Substitutions in a minibinder against a fungal Arf GTPase activating protein

The target was an Arf GTPase activating protein from Fungi incertae sedis, possibly a single domain of it.

Target sequence: MSTRFQRTADKSLNQKHAKILKTCLDRLENKYCADCKKKDPRWASWNLGIFVCITCSGTHRSMGTHISRVKSVDLDTWTPEQVENMVLWGNTKANLYWEANLENKRPPER

Starting minibinder: NPALKQSRKLFPKSDEEYKKEIREVYKLIEKIDKDKKLSEKEKEHKKRIVRKVIGNLKALLAPQ

In silico complex, binder last:
Amino acid sequence: MSTRFQRTADKSLNQKHAKILKTCLDRLENKYCADCKKKDPRWASWNLGIFVCITCSGTHRSMGTHISRVKSVDLDTWTPEQVENMVLWGNTKANLYWEANLENKRPPER
Amino acid sequence: NPALKQSRKLFPKSDEEYKKEIREVYKLIEKIDKDKKLSEKEKEHKKRIVRKVIGNLKALLAPQ
Repeated sequence: MSTRFQRTADKSLNQKHAKILKTCLDRLENKYCADCKKKDPRWASWNLGIFVCITCSGTHRSMGTHISRVKSVDLDTWTPEQVENMVLWGNTKANLYWEANLENKRPPER
Repeated sequence: NPALKQSRKLFPKSDEEYKKEIREVYKLIEKIDKDKKLSEKEKEHKKRIVRKVIGNLKALLAPQ
């Protein structure tokens, strides 16, 4: 059973997380869907660290929740760890790393 | 790499669990290719996304 204080604290935390995610989305790299480049993505795969449009989010979800863990920036509740992962990655870094390993090319120099 | 270390902490997994998931995701590529409801463009798009997932899992498995 939720208390009024717990519900109020949850709302405040959600508002802080929304501000952080909005700041992420204001970065040029994150203004375009990581998969299809459609402008203004509002969804995210938080295990991959990428922001995606609603259409591509559906593709991610259809593969299985253990494969890609999708959340809406606007509608879902985020944990601090999930938000931190989006801050640390972002579309450019994530795509660079994931696509480099995908093509079985030489690893990036350390 | 702080980003990779954070990703590993989100879902601590053994090397065998990562390898198992990589195998599962490769099988998904086969399922996409066999899906008669998808156009060739839809298959290509879905497979590109799946390959990113494979890349993520391989990067998290790699030793550091």

All structures here were predicted, and every binding outcome was computed from them rather than measured.

The first trial put methionine in place of Asn56, a residue in the binder's third helix that lay against the target's Leu48 and Trp98. Predicted binding was essentially unaffected, so the starting design remained the parent, the design to build on and compare against. Methionine met the same residues, and its flexible, nonpolar chain apparently offered no net advantage.

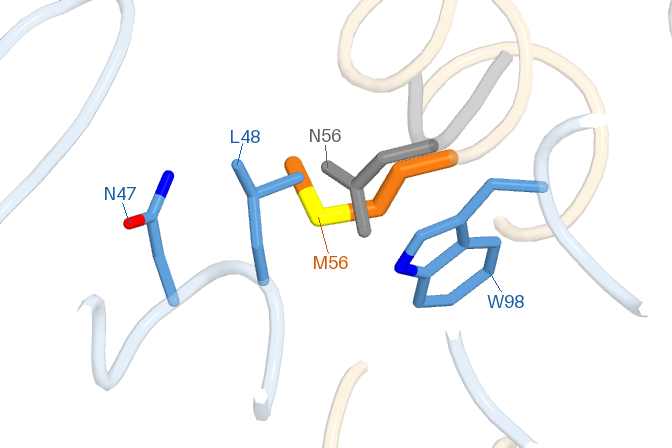
Methionine (orange) in place of Asn56 (gray), with target residues Asn47, Leu48 and Trp98 in blue. Dashes in these pictures mark polar contacts in a single prediction; the discussion ignores those that don't recur across predictions.

Trial 2 put aspartate in place of the same Asn56. Set against the parent, this variant was a far weaker predicted binder and was dropped. Aspartate hydrogen-bonded to the target's Trp98, but the binder's Leu4 and Ala59 lost touch with that ring. Since aspartate and asparagine are similar in shape, the likely cost was burying a negative charge against a greasy surface.

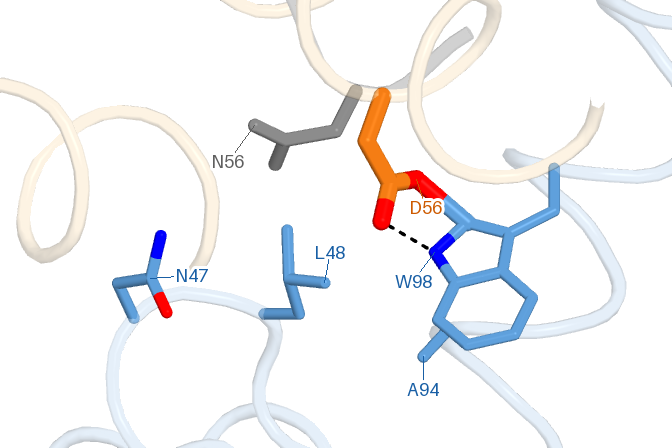
Aspartate in place of Asn56, with target Asn47, Leu48 and Trp98.

Trial 3 placed tryptophan at the neighboring Gly55, which only grazed the target's Trp98, Asn101 and Leu102. Binding was expected to weaken, and the parent stood. The new ring rested on Trp98 and Asn101, while the binder's Leu4 came away from Trp98. The added bulk may have kept the binder from settling closely.

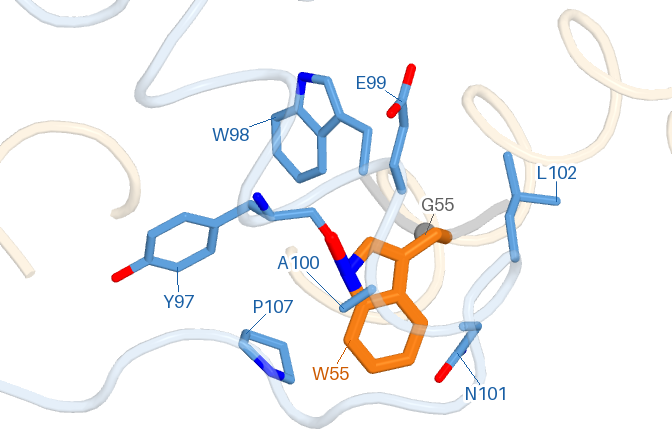
Tryptophan in place of Gly55, with target Trp98, Asn101 and Leu102.

Trial 4 combined alanine in place of Gly55 with isoleucine in place of Leu4, a first-helix residue lying on the target's Trp89 and Trp98. The predicted result was a loss of affinity, so neither was kept. Alanine touched Trp98, while isoleucine kept Trp89 but traded Trp98 for Tyr97. Crowding at 55 or the different branching at 4 could have been responsible.

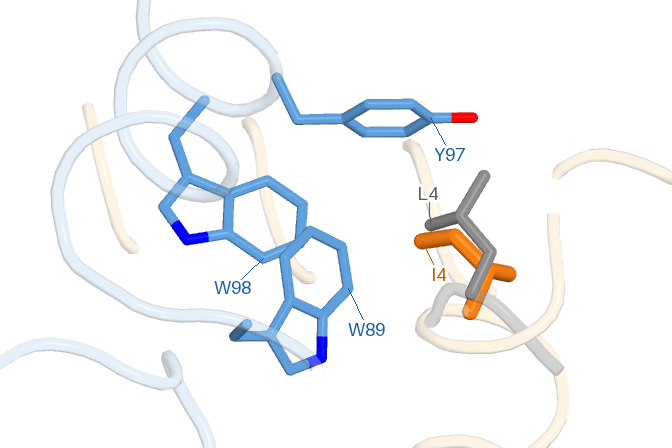
Isoleucine in place of Leu4, with target Trp89, Tyr97 and Trp98.

Trial 5 put tyrosine in place of Asn56, over the target's Leu48 and Trp98. Modelled binding was better, and this variant became the parent. Tyrosine kept those contacts and also reached the target's Asn47, packing against it and forming a hydrogen bond. A broad aromatic ring probably filled this largely nonpolar site better than asparagine or methionine had.

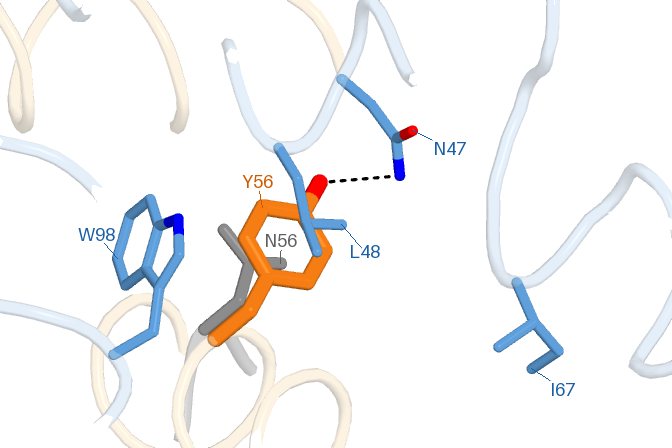
Tyrosine in place of Asn56, with target Asn47, Leu48 and Trp98.

Trial 6 changed the first helix, with histidine in place of Gln6, which touched the target's Leu88, and valine in place of Ser7, which hydrogen-bonded to its Trp89. The variant was a stronger predicted binder than the parent, and both substitutions were carried forward. Histidine lay along the target's Glu84, Asn85 and Leu88 and hydrogen-bonded to the backbone of Glu81, whereas valine made only glancing contact. Histidine's wider footprint was a plausible cause, but neither substitution was tested alone.

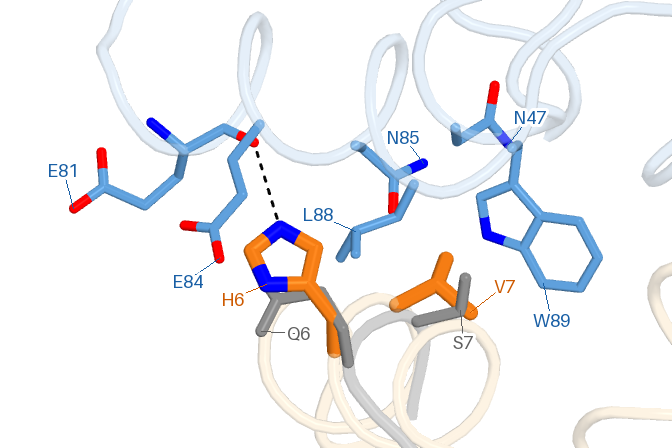
Histidine and valine in place of Gln6 and Ser7, with target Glu81, Glu84, Asn85, Leu88 and Trp89.

Trial 7 put isoleucine in place of Lys58, a third-helix residue that just brushed the target's Pro107. Binding was expected to hold about steady, and the parent was retained. Isoleucine leaned on the target's Lys105, a contact probably too peripheral to matter.

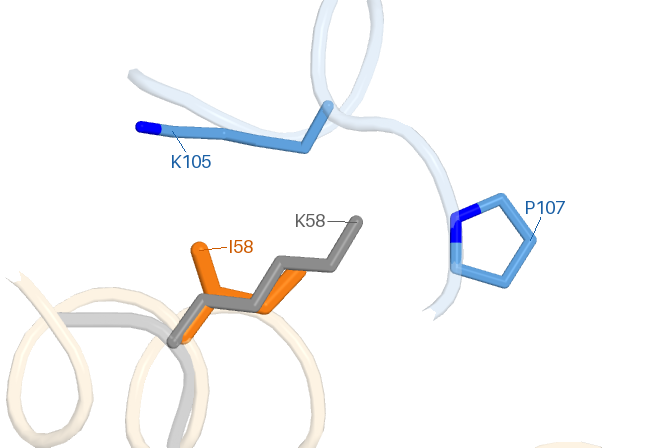
Isoleucine in place of Lys58, with target Lys105 and Pro107.

Trial 8 put methionine in place of Leu4, which in this parent touched the target's Trp89, Tyr97 and Trp98. The prediction showed no real change in affinity, so leucine stayed. Methionine reached the same aromatic cluster, suggesting that another nonpolar chain of similar size could do the job.

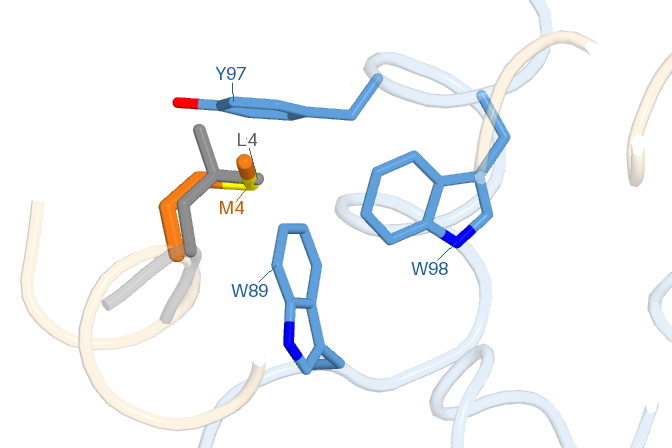
Methionine in place of Leu4, with target Trp89, Tyr97 and Trp98.

Trial 9 put glutamine in place of Leu4, among those same rings. Predicted binding was worse, and the substitution was discarded. Glutamine still touched the cluster, but the binder's Ala3 and His6 lost their hydrogen bonds to the target's Trp89 and Glu81. Glutamine is about as long as methionine, so its polar amide was the likely problem in this hydrophobic spot.

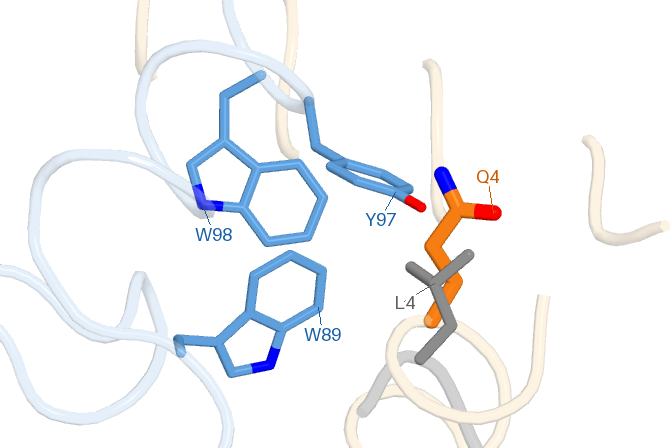
Glutamine in place of Leu4, with target Trp89, Tyr97 and Trp98.

Trial 10 put isoleucine in place of Ala3, which sat in the first helix against the target's Leu88 and Trp89 and hydrogen-bonded to the latter through its backbone. The variant was modelled as roughly equivalent to the parent and was not adopted. Isoleucine kept Leu88 and found Tyr97 but left Trp89, and the binder's His6 lost much of its contact. Gains and losses may have cancelled.

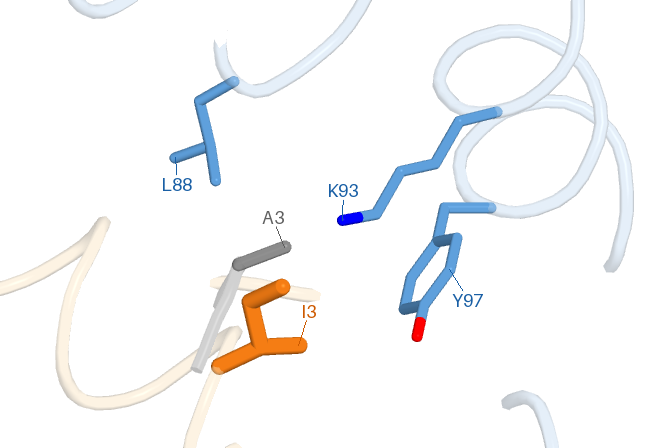
Isoleucine in place of Ala3, with the old binder overlaid on the new pose and target Leu88, Lys93 and Tyr97 drawn.

Trial 11 put asparagine in place of Glu21, a second-helix residue resting on the target's His66 and Ile67. Binding was predicted to strengthen, making this the new parent. Asparagine touched only Ile67. Elsewhere, the binder's Phe11 gained the target's His66, its Leu10 gained Trp46 and Gln82, and its Lys13 no longer sat close to the target's like-charged Arg69. The shorter, neutral side chain may have helped indirectly by letting this region settle.

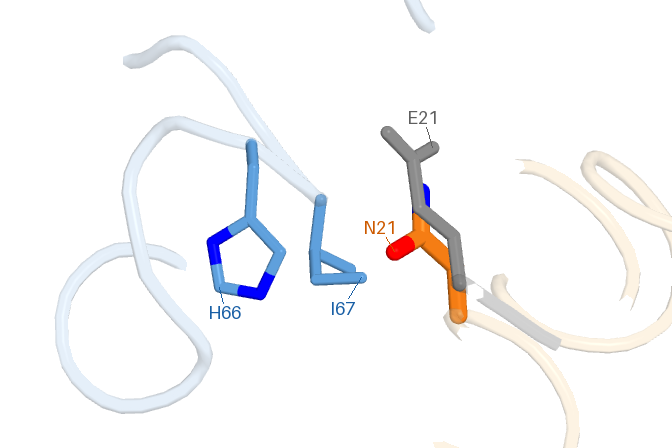
Asparagine in place of Glu21, with target His66 and Ile67.

Trial 12 put histidine in place of Lys52 in the third helix. The lysine formed salt bridges with the target's Asp35 and Glu99, hydrogen-bonded to Asn95 and the Ala34 backbone, and lay against Trp98. The computed outcome was a loss of affinity, and lysine was kept. Histidine hardly reached this acidic site, presumably being too short and too seldom charged to sustain the network.

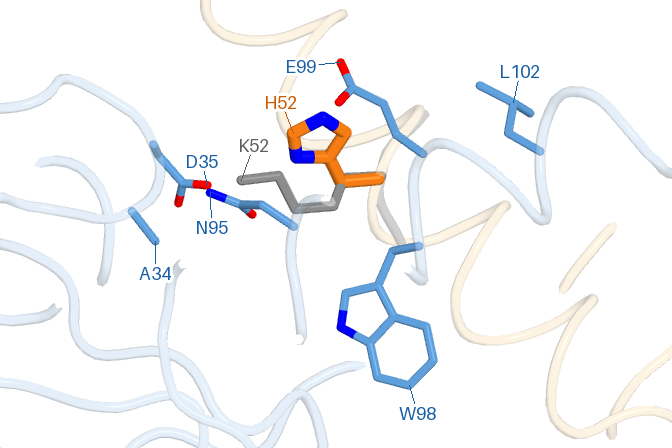
Histidine in place of Lys52, with target Ala34, Asp35, Asn95, Trp98 and Glu99.

Trial 13 put phenylalanine in place of Tyr56, which packed against the target's Asn47, Leu48 and Trp98 and hydrogen-bonded to Asn47. Predicted binding was about the same, so tyrosine stayed. Phenylalanine preserved the packing without the hydrogen bond, which suggested that the ring supplied most of tyrosine's benefit.

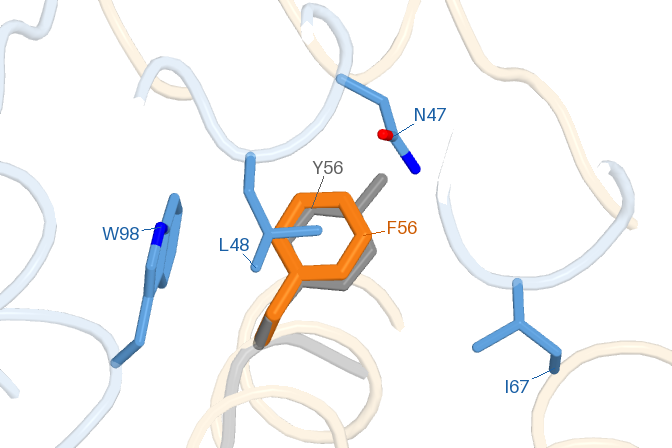
Phenylalanine in place of Tyr56, with target Asn47, Leu48 and Trp98.

Trial 14 put leucine in place of Gly55, whose backbone now hydrogen-bonded to the target's Asn101. The variant was a far weaker predicted binder than the parent and was dropped. Leucine touched the target's Trp98 and Leu102, but the Asn101 bond disappeared, and the binder's Asn1 and Val7 lost contacts too. As with tryptophan, the side chain probably intruded where the helix needed to approach closely.

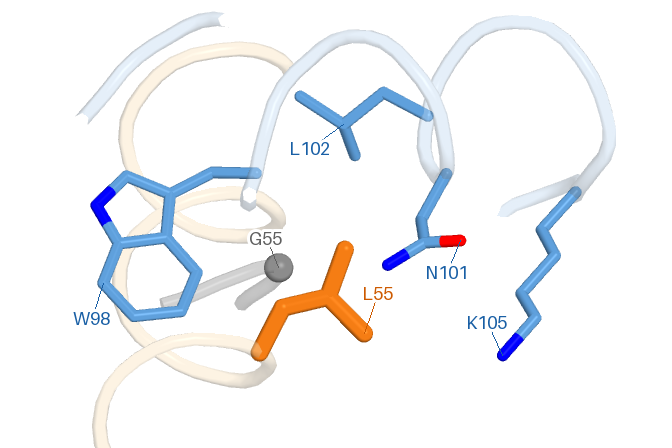
Leucine in place of Gly55, with target Trp98, Asn101 and Leu102.

Trial 15 put arginine in place of Leu28, which lay on the target's Met63 from the second helix. Binding was expected to remain much as it was, and the parent stood. Arginine still touched Met63 and added a hydrogen bond to the target's Ser62 backbone. Its long hydrocarbon stem likely stood in for leucine.

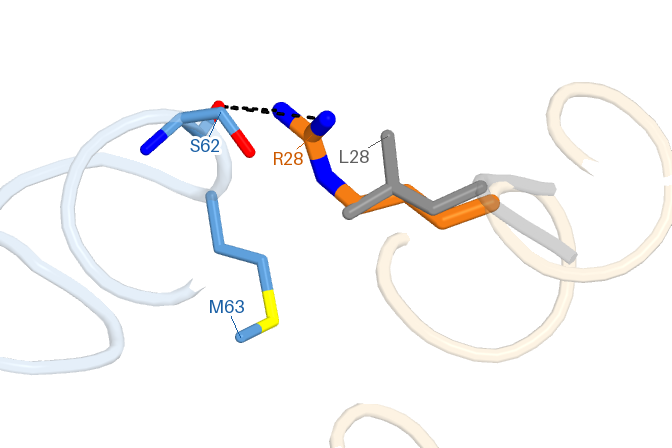
Arginine in place of Leu28, with target Ser62 and Met63.

Trial 16 put tyrosine in place of Arg51, a third-helix residue against the target's Leu102. Predicted affinity did not meaningfully change, so arginine stayed. Tyrosine also rested on Leu102, suggesting that this contact did not need a charge.

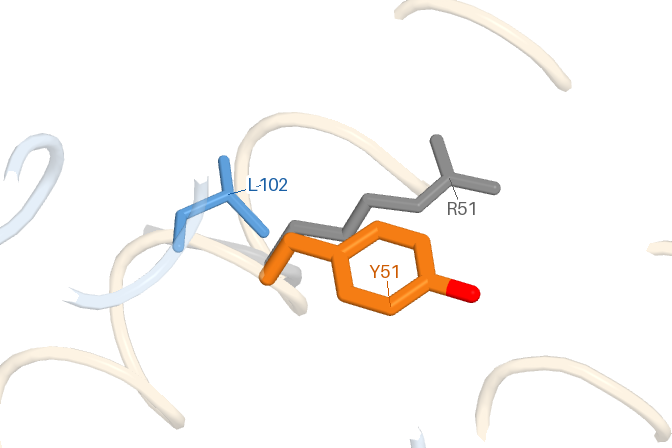
Tyrosine in place of Arg51, with target Leu102.

Trial 17 paired asparagine in place of His6, which spanned the target's Glu81, Glu84, Asn85 and Leu88, with glutamate in place of Tyr56, which covered Asn47, Leu48 and Trp98. Modelled binding was far worse, and both were discarded. Asparagine kept Leu88 and hydrogen-bonded to Asn85 but lost the target's glutamates, while Glu56 no longer reached Asn47. The result echoed that of aspartate at 56, although the blame could not be assigned to either substitution alone.

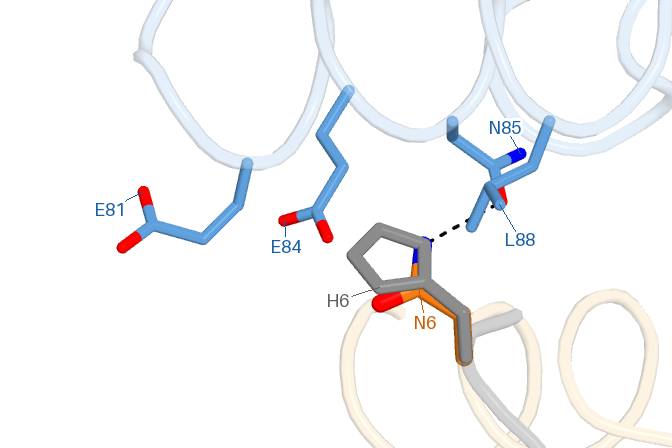
Asparagine in place of His6, with target Glu81, Glu84, Asn85 and Leu88.

Trial 18 put alanine in place of Leu10, a first-helix residue touching the target's Trp46, Glu81, Gln82 and Asn85. The variant was predicted to bind about as well as the parent, which was retained. Alanine kept only Trp46, so leucine's contacts with the polar residues may have been worth little.

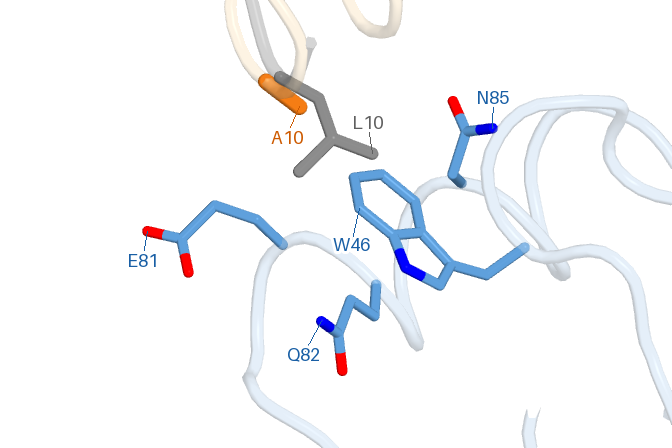
Alanine in place of Leu10, with target Trp46, Glu81, Gln82 and Asn85.

Trial 19 put tyrosine in place of Ala62, in a loop near the binder's C-terminus with no lasting target contact. Binding was expected to be essentially unchanged, and alanine stayed. Tyrosine found no stable partner either, probably because it lay outside the interface.

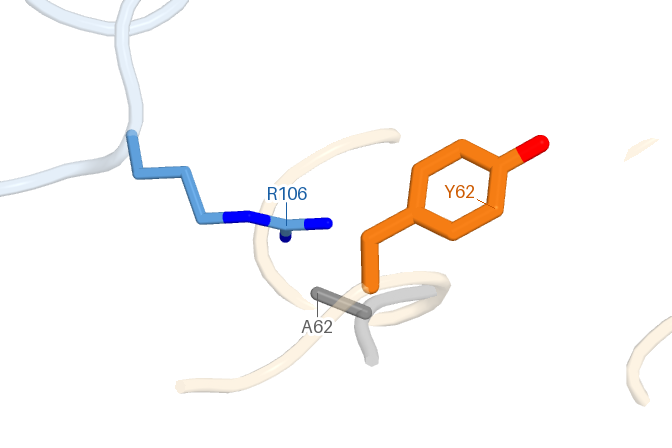
Tyrosine in place of Ala62, with target Arg106.

The best design overall came from trial 11 and carried His6, Val7, Asn21 and Tyr56. Its predicted binding was far better than the starting design's, with a confidently modelled interface.

Final minibinder: NPALKHVRKLFPKSDEEYKKNIREVYKLIEKIDKDKKLSEKEKEHKKRIVRKVIGYLKALLAPQ

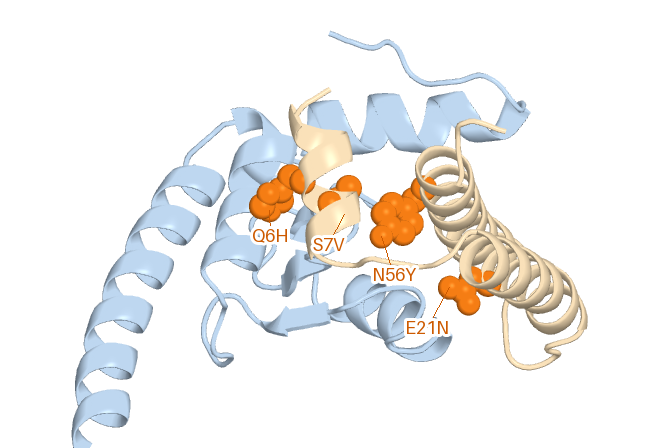
The final complex, with the target in pale blue, the binder in pale orange and the substituted side chains as orange spheres.

Against this target, the predictions favored a binder that fitted closely around Trp98. That meant an aromatic ring at binder position 56, either tyrosine or phenylalanine, glycine at 55, and leucine or methionine at 4 against the target's Trp89, Tyr97 and Trp98. They also favored the long, positive Lys52 between the target's Asp35 and Glu99, His6 and Val7 as a pair near its Asn85, and asparagine over glutamate at 21 beside its Ile67. Binder positions 3, 10, 28, 51, 58 and 62 tolerated the substitutions tried, without predicted gain. The changes to avoid, by these predictions, were negative charge at 56, bulk at 55, a polar side chain at 4, and loss of reach and charge at 52.